# Side-chain substitutions in a minibinder against a Paenibacillus PqqD family protein

The starting design was a 73-residue minibinder that laid one strand along the edge of a sheet in its target, a PqqD family protein from Paenibacillus. All structures and binding outcomes described here were computed, not measured.

Target sequence: MNTLYKRSSLTQAVECEGEWVIIHVSHDTITKLNDTAGSLWAMLNKSMTVNQLVALASSHNMPLTEVAAADIEMLLEQLVHIGLVEKW

Starting design: PPFEVIPLGGFSEELRRILRRFHEILTRINERRRREGREPIPSDFLEAARLSPEFDEPDRELREALRRLRREQ

This is the structural model for those sequences.
Amino acid sequence: MNTLYKRSSLTQAVECEGEWVIIHVSHDTITKLNDTAGSLWAMLNKSMTVNQLVALASSHNMPLTEVAAADIEMLLEQLVHIGLVEKW
Amino acid sequence: PPFEVIPLGGFSEELRRILRRFHEILTRINERRRREGREPIPSDFLEAARLSPEFDEPDRELREALRRLRREQ
Repeated sequence: MNTLYKRSSLTQAVECEGEWVIIHVSHDTITKLNDTAGSLWAMLNKSMTVNQLVALASSHNMPLTEVAAADIEMLLEQLVHIGLVEKW
Repeated sequence: PPFEVIPLGGFSEELRRILRRFHEILTRINERRRREGREPIPSDFLEAARLSPEFDEPDRELREALRRLRREQ
């Protein structure tokens, strides 16, 4: 509920033609995100809760009509697990 | 699947070099901005590339390196 998420400061990213490539040099990996996941990740340039992220995505007309806040939270927890997002 | 994790392999040093160049440029720009009373550009390549054309070269280098990496996968 009050958990804050932010994209990791240990990563860098490029976006090209709807493809998101996130570099985690300390893990010697890149991660390719689909358009939805990458867009949400990119919006986390400052810490926010799931509800704040959902509101921001809605204001940008992202096609989230079938995506519940619980689905977004599940995605964010997956991104935390692989090191692309931090939470507090 | 929303994401796929791919190892860098032999590209690790090239990408580190490009990101070091990004940091050097960022430092130089932010010293100038501090003298001008302006807010610093964040240490975030995605945001920095939108705010200053001085990052165009490392942005191009990074995109090219990533294309090569994916072709070799």

Binder Pro2, Glu4, Ile6 and Leu8 formed backbone hydrogen bonds with target Asn34, Lys32, Ile30 and Asp28, respectively. Binder Phe3 lay between this strand and a target helix, while the binder's helices covered the neighboring sheet. Each mutant was compared with the parent, the best design up to that point.

## The paired strand and its flanks

In the first mutant, Leu8Asn/Arg16Glu, binder Leu8 had rested against target Asp28, Thr29 and Ile30, and Arg16 had formed a salt bridge with that aspartate. Predicted binding was reduced. Asn8 only grazed target Ile30, and Glu16 found no lasting partner. Lost hydrophobic cover and charge reversal near an acid were both plausible causes.

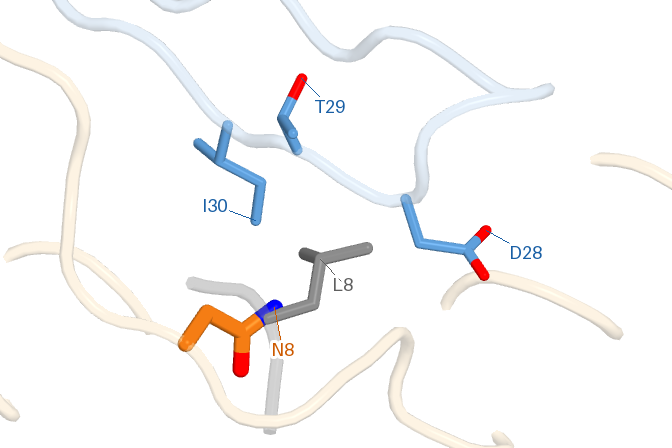
Leu8Asn beside target Asp28, Thr29 and Ile30, with the old side chain gray, the new one orange and target residues blue. Here and below, any dashes link polar atoms that lie close in one sampled model; the text follows the consensus of the predictions, so the two can differ.

Phe3Val/Ile6Val altered the ring contacting target Thr31, Leu33, Gln78, Leu79 and Ile82, and the isoleucine covering target Ile30. The predicted effect was negative. Val3 met target Ala37 and Leu75 instead, and Val6 paired with target Lys32. Valine may have been too small to replace the ring, although neither substitution was isolated.

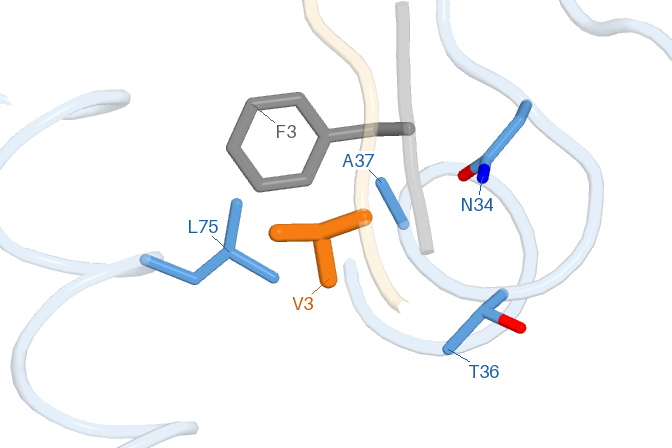
Phe3Val with target Asn34, Thr36, Ala37 and Leu75, the old binder overlaid on the new pose.

Phe3Tyr/Leu8Val added a hydroxyl to the same ring and shortened the leucine over target residues 28–30. The modelled interface deteriorated sharply. The binder slid, placing Tyr3 among target Thr36, Ala37, Leu40, Asp71 and Leu75, and Val8 against target Ile30 and Lys32. Burying a hydroxyl may have been costly, but the valine could also have contributed.

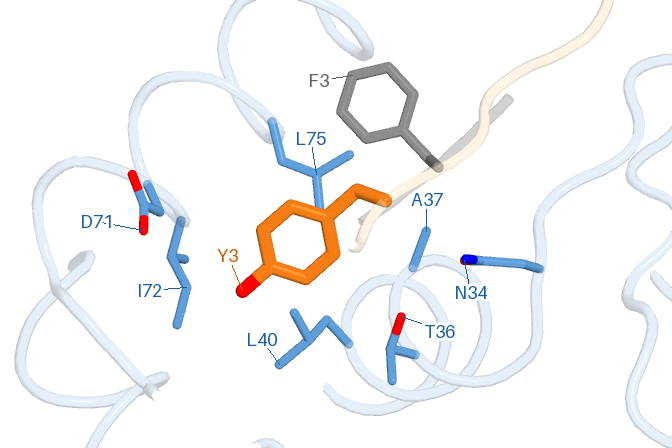
Phe3Tyr with target Thr36, Ala37, Leu40, Asp71 and Leu75, the old binder overlaid on the new pose.

Ile6Leu exchanged isomers at the residue that bonded to and covered target Ile30. Predicted affinity was much lower. Leu6 kept both interactions, so the contacts did not explain the result; the greater strand propensity of β-branched residues may have mattered.

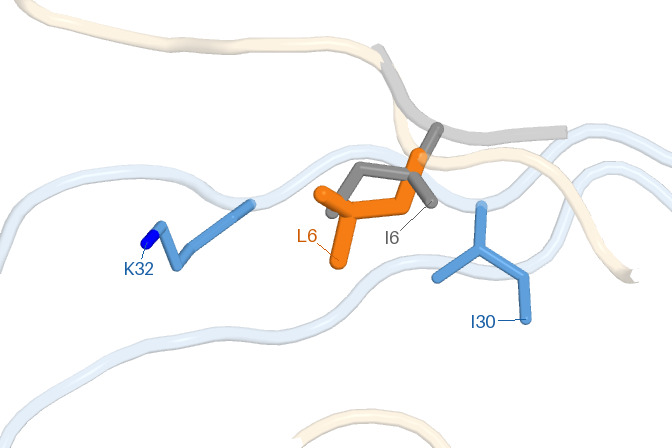
Ile6Leu beside target Ile30 and Lys32.

## The helices over the target sheet

Binder Leu46, which touched target Trp20, was replaced in Leu46Met. Predicted binding was improved, and this mutant became the parent. Met46 retained the tryptophan contact and also reached target Ala13, Val14 and Glu15, probably because its long, flexible side chain could follow the sheet surface.

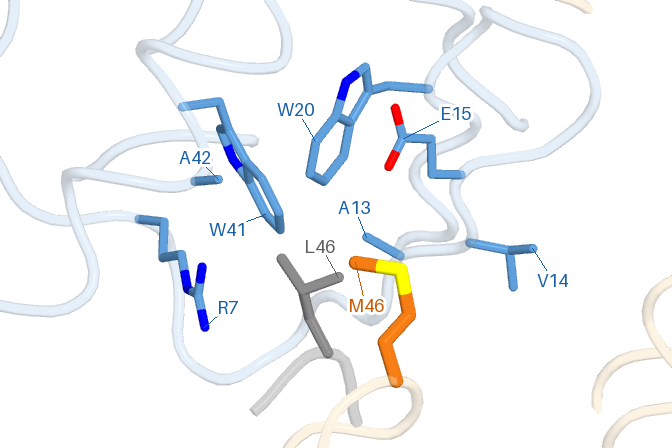
Leu46Met with target Ala13, Val14, Glu15 and Trp20.

Ser43Asn/Arg70Met changed a serine whose backbone bonded to target Gln12 and an arginine forming salt bridges with target Glu17 and Glu19. The predicted effect was positive, and both substitutions were carried forward. Asn43 hydrogen-bonded to target Gln12, while Met70 lay against target Cys16 and Lys32. Such packing may have outweighed exposed salt bridges, although either substitution could have supplied the gain.

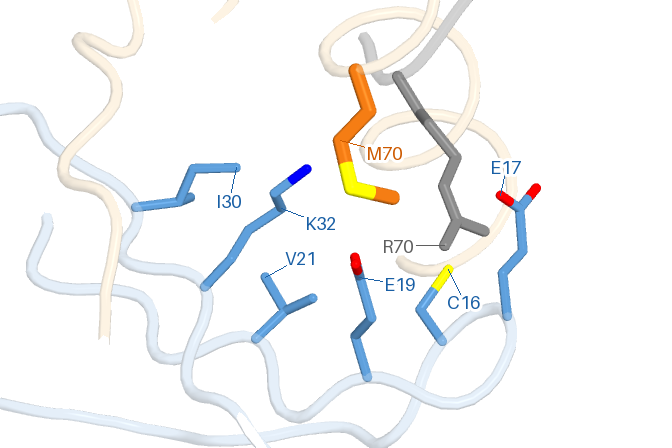
Arg70Met among target Cys16, Glu17, Glu19 and Lys32.

## Contacts across the strand and helices

Glu4Gly removed the side chain from a residue that now held target Lys32 through both a backbone bond and a salt bridge. Predicted binding was essentially unchanged, and the parent was retained. The binder moved, pairing Gly4 with target Asn34; substitute backbone bonds apparently compensated.

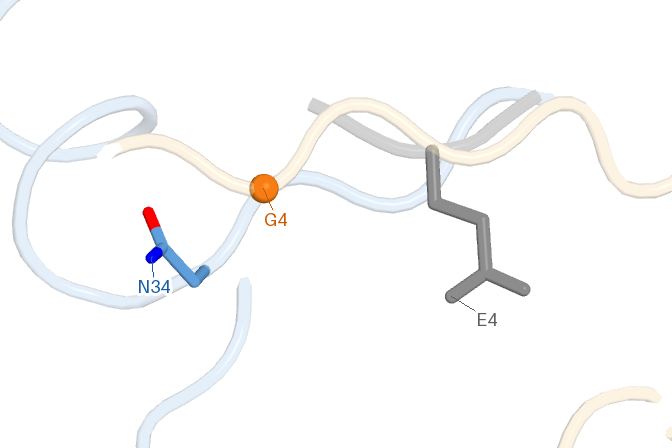
Glu4Gly beside target Asn34, the old binder overlaid on the new pose.

Phe3Tyr/Met46Leu modified the ring in its original pocket and reverted the methionine spanning target Ala13, Val14 and Trp20. Predicted affinity fell. Tyr3 lost target Leu33 and Leu79, and Leu46 kept only target Trp20. The reversion alone might have sufficed, leaving the cost of tyrosine uncertain.

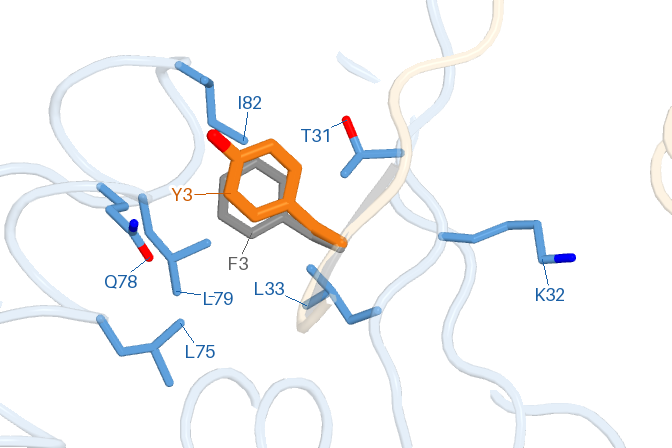
Phe3Tyr with target Thr31, Leu33, Gln78, Leu79 and Ile82.

Leu19Phe/Met46Phe introduced rings in place of that methionine and of a leucine that only brushed target Gln12, Ile23 and Val25. The modelled interface deteriorated. Phe19 engaged those residues more fully, but Phe46 lost target Val14. A rigid ring perhaps followed the sheet less well than methionine, though the two effects could not be separated.

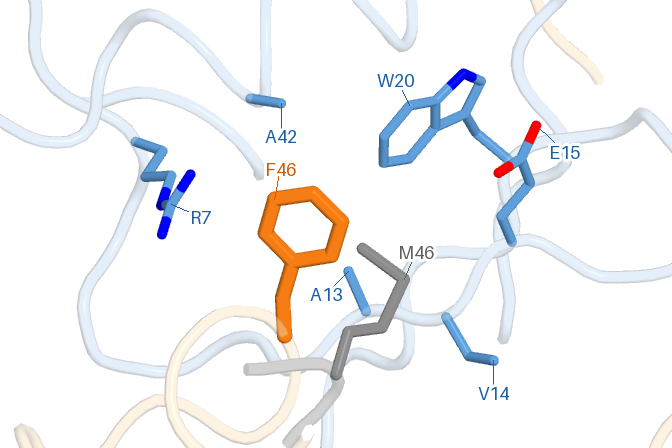
Met46Phe with target Ala13, Val14, Glu15 and Trp20.

Arg63Phe replaced the binder arginine that hydrogen-bonded to the backbone of target Glu15. Predicted binding was reduced. Phe63 settled against target Cys16 and the binder was displaced, suggesting that nonpolar contact could not replace the hydrogen bond.

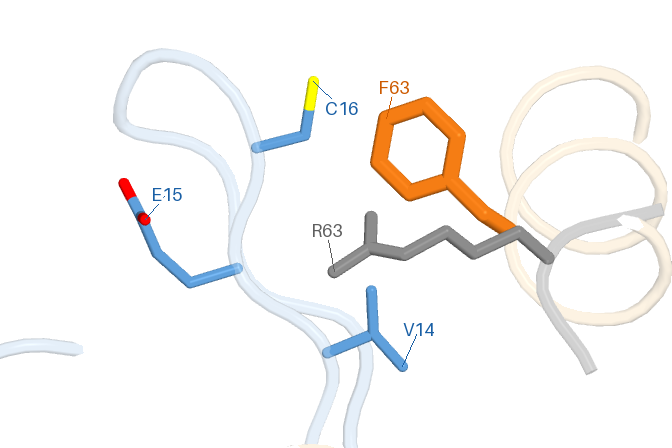
Arg63Phe near target Val14, Glu15 and Cys16.

Ile6Leu was tested again in the newer parent, where the isoleucine touched target Ile30 and Lys32. The predicted effect was negative. Leu6 preserved these contacts, although binder Leu66 lost target Ile30 and Met70 lost target Cys16. Altered branching may have disturbed neighboring side chains as well as the strand.

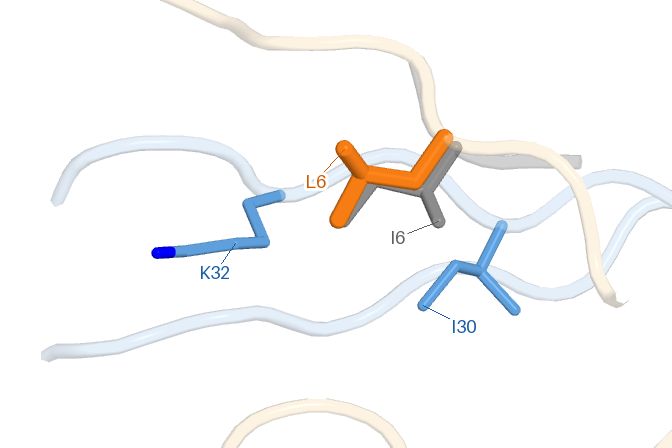
Ile6Leu between target Ile30 and Lys32.

## The amino-terminal segment

Pro2Asn/Val5Ile changed the proline contacting target Asn34 and Leu75 and the valine contacting target Thr29 and Ile82. Predicted affinity remained about the same, and neither substitution was kept. Asn2 still bonded to target Asn34, while Ile5 met target Leu33, Gln78 and Leu79, apparently trading one hydrophobic contact surface for another.

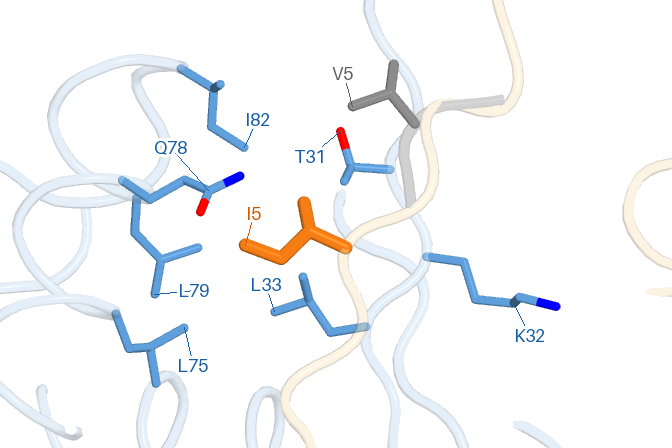
Val5Ile with target Leu33, Gln78, Leu79 and Ile82, the old binder overlaid on the new pose.

Pro2Ser/Pro7His replaced the same proline and another at the fringe of target Asp28 and Thr29. The predicted effect was neutral, so the parent stood. Ser2 bonded to target Asn34 and His7 touched target Thr29, while a repositioning carried binder Phe3 to target Thr36, Ala37 and Leu40. The ring thus seemed to have an alternative seat.

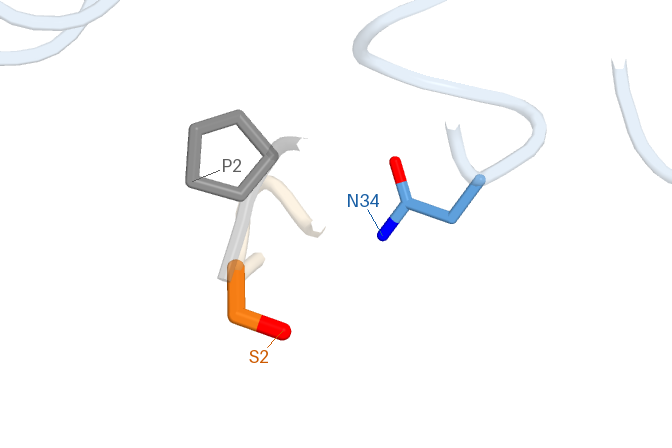
Pro2Ser beside target Asn34, the old binder overlaid on the new pose.

## Around target Ile23 and Asp28

Leu62Ser placed a small polar residue where the binder's third helix rested on target Ile23. Predicted binding was greatly reduced. Ser62 scarcely reached target Val14, and several strand contacts disappeared. The leucine had probably helped to seat the helix and support the adjacent strand.

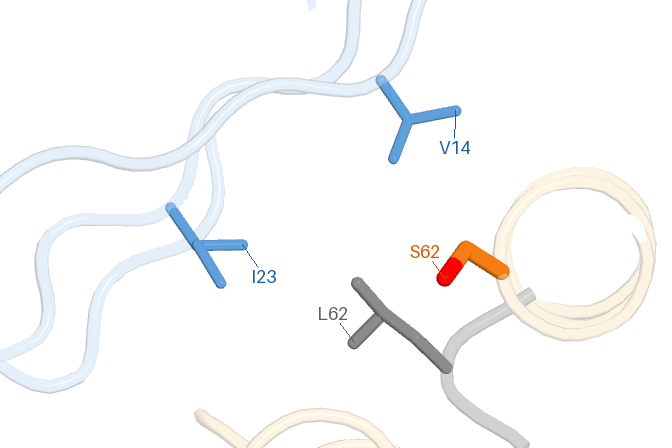
Leu62Ser near target Val14 and Ile23.

Gly10Pro/Phe11Ile altered two binder loop residues without persistent target contacts. The modelled interface improved, and the pair entered the parent. Ile11 nestled among target Ile23, Val25, Asp28 and Ile30, bonding to the aspartate through its backbone, whereas Pro10 stayed peripheral. The strand shifted register, and binder Phe3 moved to target Thr36 and Ala37. Proline may have stiffened the loop while isoleucine filled the patch, but neither was tested alone.

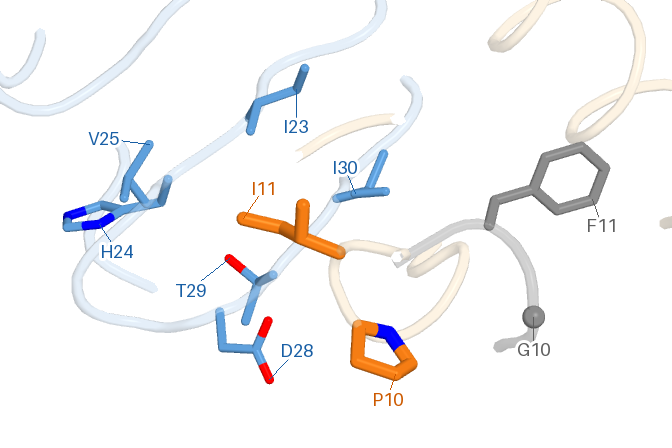
Gly10Pro/Phe11Ile with target Ile23, Val25, Asp28 and Ile30, the old binder overlaid on the new pose.

## The edges of the interface

Glu4Ala/Ile6Val trimmed residues now paired with target Asn34 and Lys32, respectively; the glutamate also lay near the like charge of target Glu19. Predicted binding was unchanged, and the mutant was set aside. Both backbone pairings survived, and relief of the repulsion brought no evident net benefit. Valine, unlike leucine, preserved β-branching, which may explain its tolerance here.

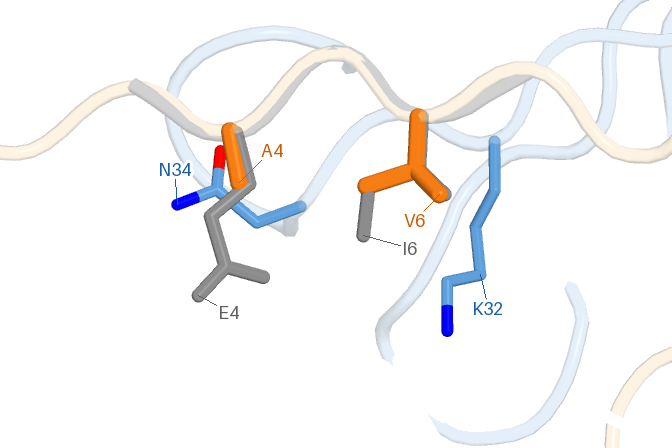
Glu4Ala/Ile6Val beside target Lys32 and Asn34.

Arg16Tyr removed the binder's salt bridge to target Asp28. Predicted affinity held roughly steady, and arginine was retained. Tyr16 hydrogen-bonded to the same aspartate, implying that a neutral donor could serve.

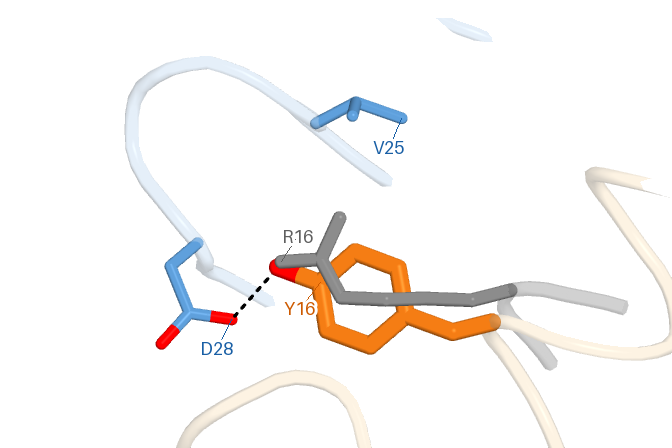
Arg16Tyr near target Val25 and Asp28.

Pro2Gln/Asp44Ser replaced the proline bonded to target Asn34 and the aspartate in a salt bridge with target Arg7. The modelled interface was neither better nor worse, and the parent remained. Gln2 bonded to target Asn34 and Thr36, while Ser44 only skimmed target Gln12. The salt bridge was either dispensable or offset by the new bond.

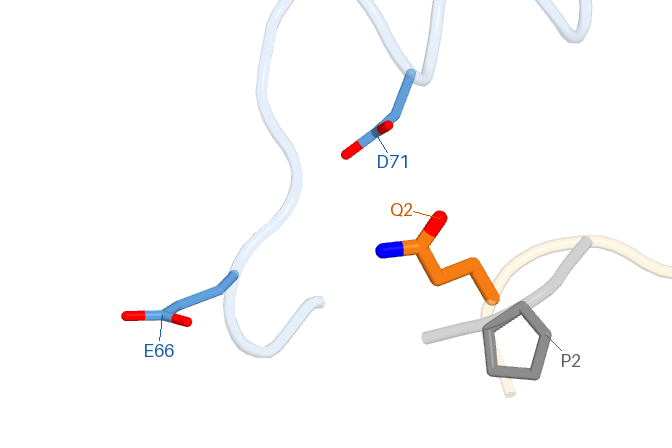
Pro2Gln near target Glu66 and Asp71.

## Requirements of the target surface

The best design combined Gly10Pro, Phe11Ile, Ser43Asn, Leu46Met and Arg70Met. Its predicted binding was far better than that of the starting design, and its interface was modelled with confidence.

Final design: PPFEVIPLGPISEELRRILRRFHEILTRINERRRREGREPIPNDFMEAARLSPEFDEPDRELREALRRLMREQ

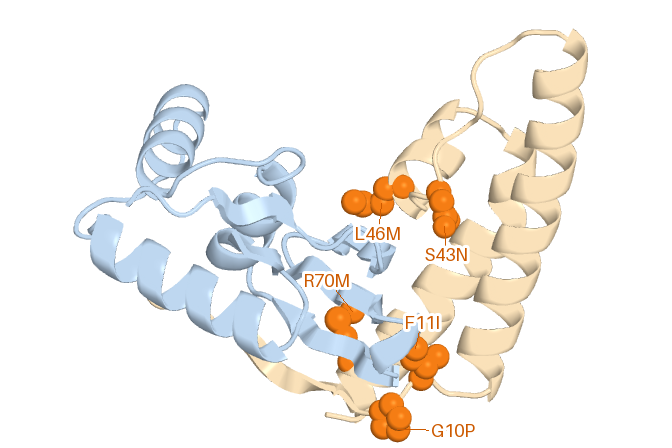
The final complex, with the target pale blue, the binder pale orange and the substituted side chains as orange spheres.

The predictions favored a binder strand paired with target Ile30, Lys32 and Asn34, with a β-branched residue at binder position 6. Phe3, finally seated among target Thr36, Ala37, Leu40, Val67, Ile72 and Leu75, and Leu8 were best retained, although their replacements were never isolated. Over the sheet, the predictions favored flexible Met46 beside target Trp20, hydrophobic Leu62 at target Val14, and Arg63 as a donor to the backbone of target Glu15. Pro10 with Ile11, and Asn43 with Met70, were supported as pairs.

Binder positions 2 and 4 were permissive, and position 16 accepted either donor tested against target Asp28. The clearest substitutions to avoid were leucine at position 6, serine at 62 and phenylalanine at 63; an acid at 16 and phenylalanine at 46 were suspect on weaker evidence.